# Editing a nanobody against a Legionella coiled-coil protein

Target, a coiled-coil protein from Legionella: MSVINIKPISEIYLRVRGELKLLKIALVKKDLKKIMRHRTTLHSLTTDFEISLKNNEKDLLIHYRIKEASKSLLMLVQSTLHTASHYLSMNLSCL

Starting binder, a nanobody (VHH): QVQLVESGGGLVQPGRSLRLSCAASGYDISTRVSAWYRQAPGKQRELVASIWISGLTIYADSVKGRFTISRDNGKNTVYLQMNSLKPEDTAVYYCNVGGGDYWGQGTQVTVSS

The two are predicted to dock like this:
């Protein structure tokens, strides 16, 4: 269980935020290919983040701020994924 | 093929309760976030509640304390318990899994005296 090369939660958190920013940029530019790519990567990184939270939950229970920051990040992820999925639904169905 | 079937909607009086169910087939709901959205006439679709693989739950401010999202991974089903219903909860409720990948057809909830 203790592995020296396990990425810390802060690194995964920052990667999720970075991918979220890239997806938001792709949405503004209406770049369909990048929206699809960044959405897929964001799903994967968010899954990694959730697994890290669960594996470390006993260490995190004494840090209420970390749990609330994680909920805030996941709310932003869900909102942005919803926008992306709606955009793709509208633009992948032929006019 | 992924199918989501919502049920449990209806017409109820204010203050009453409803329980929505979303039964999934062709997709394992334990692998990604599951959510309920709603859309009232003339309004944008909005998140009501989500349940994440970690067990974290997130609620819209307007439903906190009244609604509870849950899931039964063995039945591959997501639930929304809606208590103390108000007329402003009137909407079509949609089940969503995979962060927008799969949507149900929606179930109407009407809260009216």

The site lies on the target's helices, where charged and polar residues (R39, H43, E50, K71, Q78) sit among hydrophobic ones (L74, M75, L81). The binder's CDR2 loop supplies most of the starting contacts. CDR1 reaches target H43, CDR3 pairs with target R39, and the framework rests against target Q78 and H82.

Every structure and effect reported here is computed, not measured. Numbering runs sequentially along each chain rather than by an antibody scheme, and residues are the binder's unless marked as the target's. Each mutant is built on and compared with the working design, the best sequence so far.

## 1. W to H at position 52, L to E at position 56

These CDR2 edits leave the nanobody a much weaker predicted binder. In the working design, W52 lies against target T46, E50, L74 and Q78, and L56 against target K71. The mutant cannot be placed reliably. Losing hydrophobic surface is a plausible cause, though either edit could be responsible. Neither is kept.

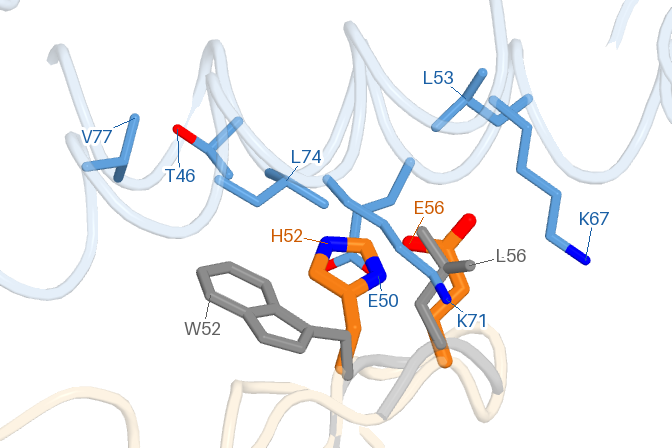
W to H at 52 and L to E at 56 are overlaid on the earlier pose, with old side chains gray, new ones orange and target residues, including E50, K71 and L74, blue. The close-ups each come from a single predicted structure, whose polar contacts are dashed; only those that persist from model to model count as bonds in the text.

## 2. S to F at position 54, L to Y at position 56

This pair is likely a setback. F54 keeps the backbone hydrogen bond to target E50 and adds packing against target I51 and K54. Y56 leaves target K71 for target E50 and L53, hydrogen bonding to the latter's backbone. The added contacts do not explain the decline, and both edits are dropped.

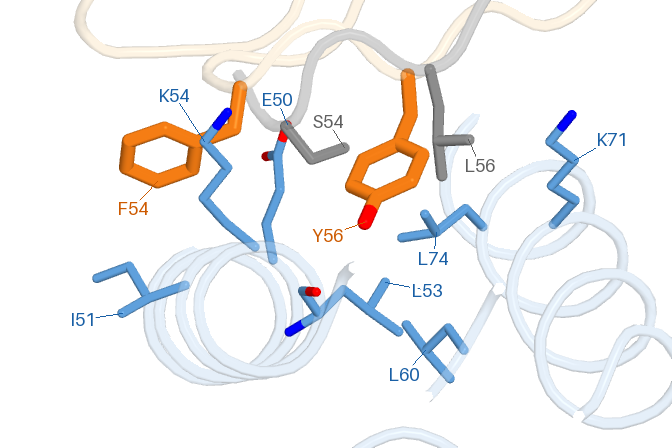
S to F at 54 and L to Y at 56 are shown near target E50, I51, L53, K54 and K71.

## 3. A to H at position 35, T to E at position 57

The binder with these edits is a far weaker predicted hit than the working design. A35 in CDR1 only grazes target Q78, as T57 in CDR2 does target K71, and the mutant has no dependable pose. Histidine may crowd the space near target Q78, but its effect is not isolated. The working design stands.

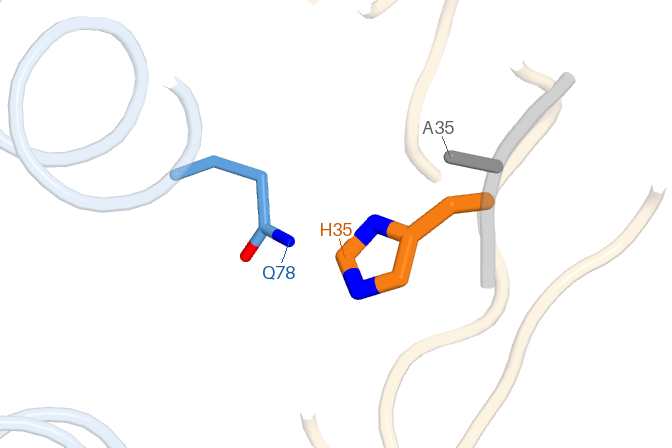
A to H at 35 is shown with target Q78.

## 4. S to H at position 50

The sequence containing this edit is predicted to bind much more loosely. S50 in CDR2 hydrogen bonds to target Q78, while the mutant finds no convincing placement. A bulky ring probably cannot reproduce the bond made by a short hydroxyl side chain. S50 stays.

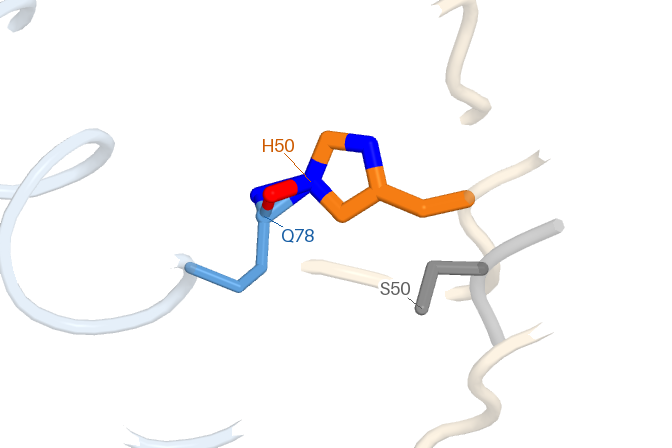
S to H at 50 is shown with target Q78.

## 5. S to A at position 50

The binder bearing this edit is predicted to fall far below the working design. Its pose is again uncertain. Alanine removes only the hydroxyl, so crowding cannot be the cause here. Together with the histidine result, this suggests that the hydrogen bond to target Q78 matters. Serine is retained.

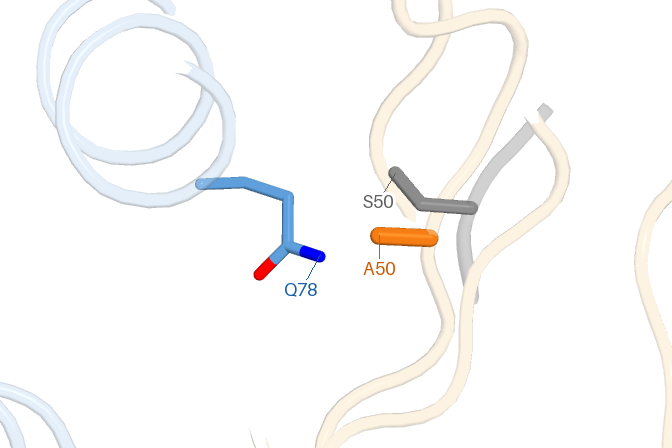
S to A at 50 is shown with target Q78.

## 6. T to H at position 57

Basically, this edit moves predicted binding nowhere. Histidine, like threonine, only brushes target K71, so the position seems peripheral. S54 picks up a contact with target L53 to no clear benefit. The edit is not carried forward.

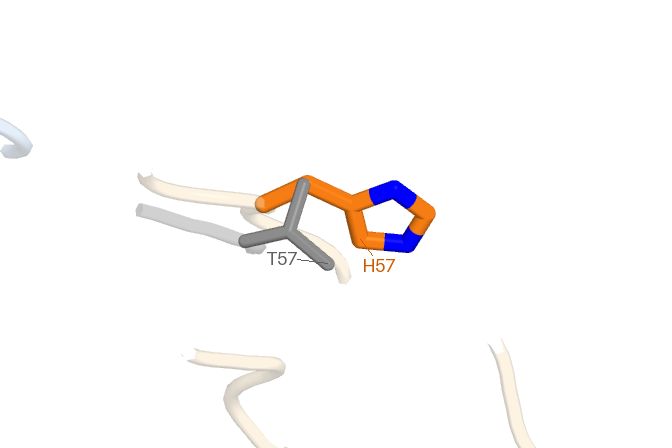
T to H at 57 is shown, with no target residue near enough to draw.

## 7. I to T at position 58

This edit leaves a weaker binder in the model. I58 in CDR2 covers target L74 and M75, and the mutant's placement is unreliable. Smaller, more polar threonine is presumably a poorer partner for that greasy patch. I58 stays.

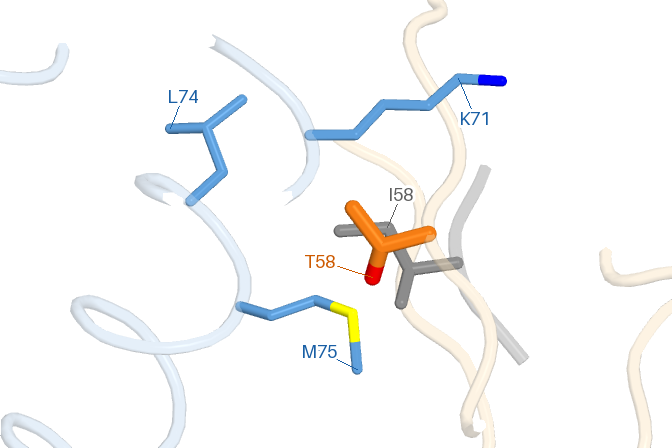
I to T at 58 is shown with target K71, L74 and M75.

## 8. R to D at position 32, G to Y at position 99

This pair is likely a large improvement. In CDR1, R32 rests against target H43, whereas D32 hydrogen bonds to it. In CDR3, G99 hardly reaches target H43 and L81, whereas Y99 packs against both and target Q78, and its backbone hydrogen bonds to target S85. The ring appears to fill empty space, but this mutant cannot divide the credit. Both edits enter the working design.

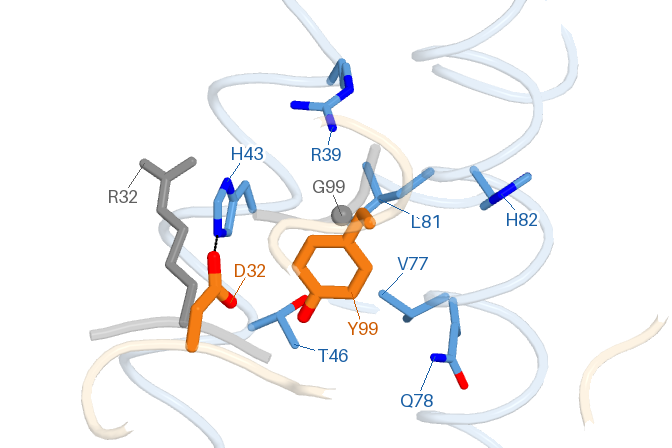
R to D at 32 and G to Y at 99 are shown near target R39, H43, Q78 and L81.

## 9. L to Y at position 56

With this edit, the binder is a much weaker predicted hit than the working design. Y56 keeps leucine's contacts with target K67 and K71 and adds target L53 and L74. However, S54 loses its backbone hydrogen bond to target E50. Fitting the ring may pull this version of CDR2 out of position. The edit is set aside.

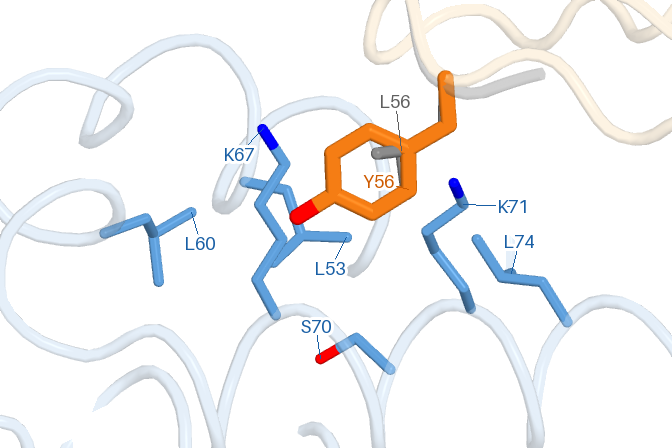
L to Y at 56 is shown near target L53, K67, K71 and L74.

## 10. W to F at position 52

The sequence containing this edit is predicted to bind more tightly. F52 meets target E50, L74 and Q78 just as W52 does, while I58 loses contact with target K71, so the contacts offer no clear explanation. A compact nonpolar ring may simply fit better. The histidine in mutant 1 is also smaller than tryptophan, but polar. F52 joins the working design.

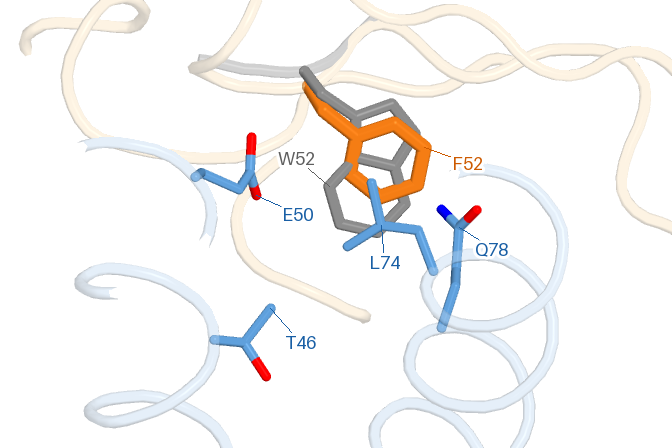
W to F at 52 is shown with target T46, E50, L74 and Q78.

## 11. D to R at position 101

The binder bearing this edit performs like the working design in the prediction. The CDR3 salt bridge to target R39 disappears, and R101 only skims target S85. Elsewhere, S54 trades target L53 for target I51 and K54, among other packing shifts. The salt bridge appears dispensable, or those shifts offset its loss. D101 stays.

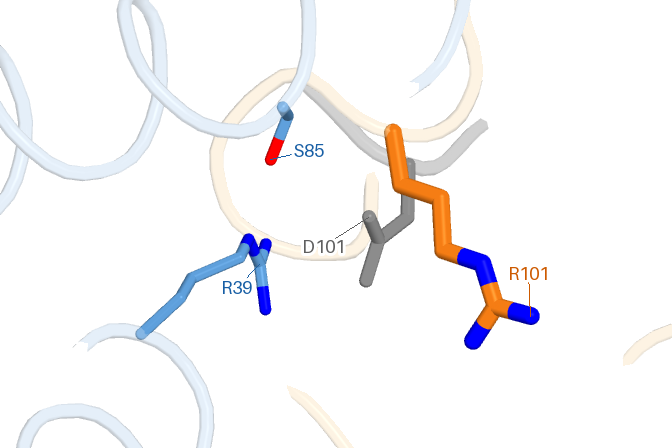
D to R at 101 is shown with target R39 and S85.

## 12. S to P at position 50, S to A at position 54

Together, these edits push predicted binding sharply downward. P50 touches target M75 instead of hydrogen bonding to target Q78. A54 makes backbone bonds to target E50 and K54 but lacks serine's side-chain bond to target E50. New contacts, including a hydrogen bond from framework Y37 to target Q78, evidently do not compensate. Either lost hydroxyl could matter, and both serines stay.

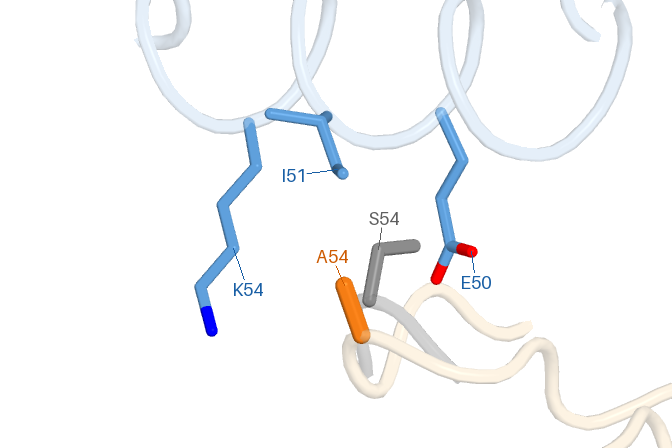
S to A at 54 is shown with target E50, I51 and K54, the old binder overlaid on the new pose.

## 13. L to Y at position 56

This edit now leaves the nanobody a stronger predicted binder. Where L56 touches target K67 and K71, Y56 lies against target L53, K54, E57 and L74. S54 keeps its bonds to target E50 and gains a bond to that residue's backbone.

The only sequence difference from mutant 9 is F52 in place of W52. The smaller ring plausibly lets CDR2 seat the tyrosine while holding on to target E50. Y56 is carried forward.

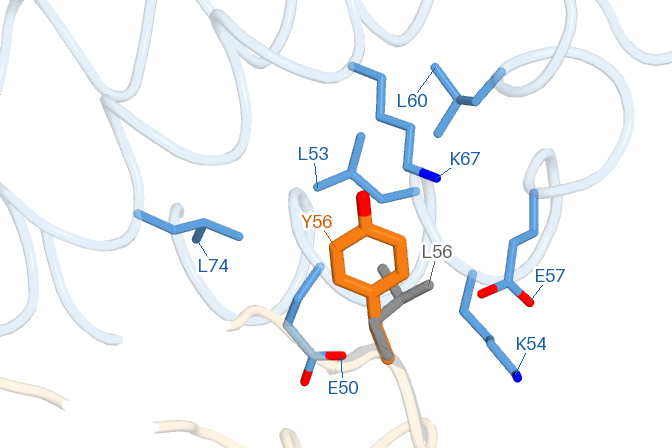
L to Y at 56 is shown near target E50, L53, K54, E57 and L74, the old binder overlaid on the new pose.

## 14. I to L at position 53, Y to N at position 99

This pair is likely a wash. L53 preserves the backbone bond to target E50. N99 gives up target H43 but still packs against target Q78 and L81, adds target H82, and forms new hydrogen bonds to target Q78 and R39. D101 loses its salt bridge. New polar contacts may balance the missing ring. Neither edit is adopted.

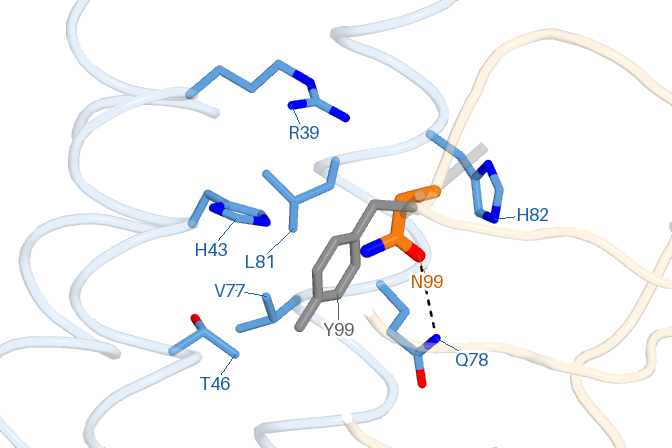
Y to N at 99 is shown near target R39, H43, Q78, L81 and H82.

## 15. S to G at position 54, Y to F at position 56

The binder with these edits is a far weaker computed hit than the working design. G54 loses serine's hydrogen bonds to target E50 and scarcely meets the helix. F56 retains target L53 and L74 but exchanges target K54 and E57 for target K67. Each edit removes a hydroxyl, and their costs cannot be separated. Both are dropped.

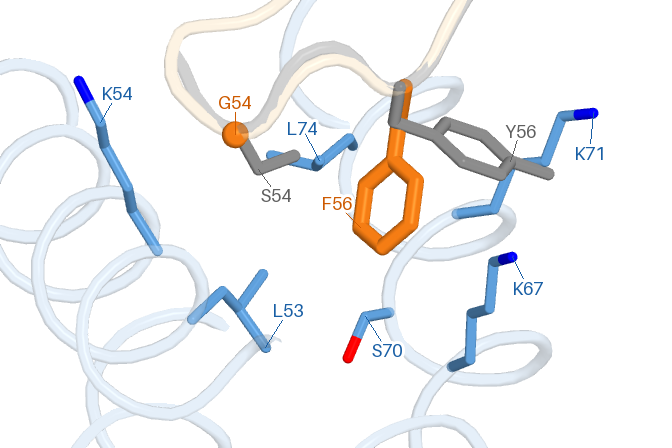
S to G at 54 and Y to F at 56 are shown near target L53, K54, K67 and L74, the old binder overlaid on the new pose.

## 16. S to Y at position 54

The sequence containing this edit is expected to bind much more loosely. Y54 lies against target E50, I51 and K54 but makes none of serine's hydrogen bonds to target E50. Tyrosine's hydroxyl probably sits too far from the backbone to substitute. S54 stays.

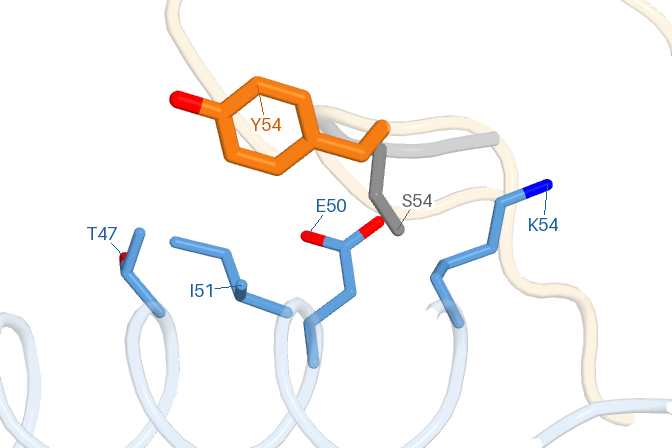
S to Y at 54 is shown with target T47, E50, I51 and K54.

## 17. Y to G at position 99

The binder bearing this reversion is predicted to underperform the working design. Packing against target H43, Q78 and L81 and the backbone bond to target S85 give way to glancing contact with target R39 and H43. This isolates a contribution from Y99, probably through covering that surface. Y99 stays.

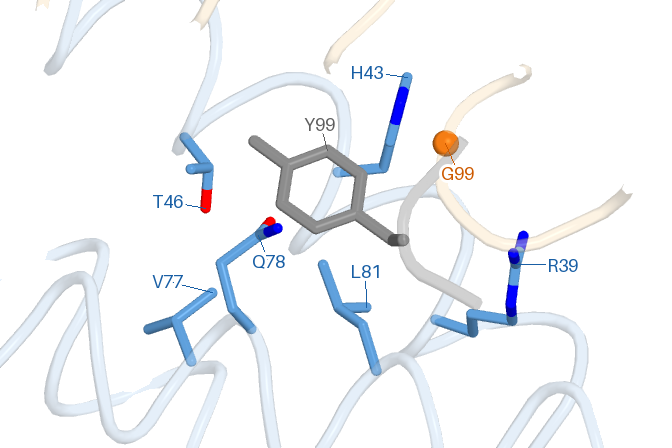
Y to G at 99 is shown near target R39, H43, Q78 and L81.

## The final design

The best design is mutant 13, predicted to bind far better than the start, with a confidently modelled interface. It carries R to D at position 32, W to F at 52, L to Y at 56 and G to Y at 99.

Final sequence: QVQLVESGGGLVQPGRSLRLSCAASGYDISTDVSAWYRQAPGKQRELVASIFISGYTIYADSVKGRFTISRDNGKNTVYLQMNSLKPEDTAVYYCNVGYGDYWGQGTQVTVSS

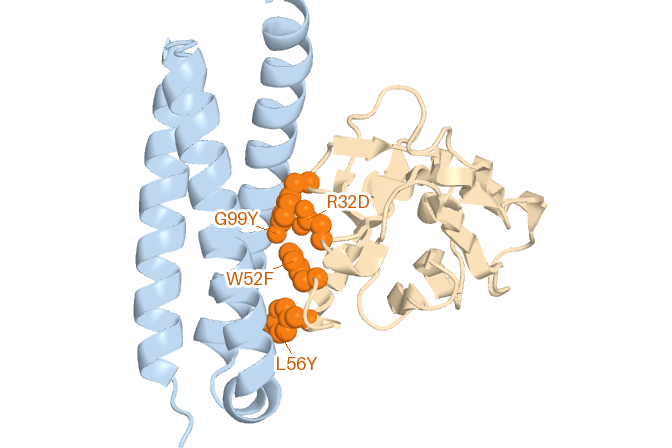
The whole final complex is shown with the target pale blue, the binder pale orange and side chains that differ from the start as orange spheres.

## What this target wants

The predictions favor a CDR2 that combines small hydrogen-bonding residues with hydrophobic packing. Serine suits position 50, facing target Q78, and position 54, facing target E50. Around target L74, they favor phenylalanine at 52, isoleucine at 58 and tyrosine at 56, although that tyrosine helps with F52 and hurts with W52.

In CDR3, they favor a side chain at 99 that reaches target Q78 and L81. Tyrosine serves, and asparagine is comparable when paired with leucine at 53. D32 hydrogen bonds to target H43, but its separate value is untested. Positions 57 and 101 tolerate the single edits tried.

The predictions argue against replacing either serine, putting threonine at 58 or leaving glycine at 99. They also disfavor extra packing that costs hydrogen bonds to target E50.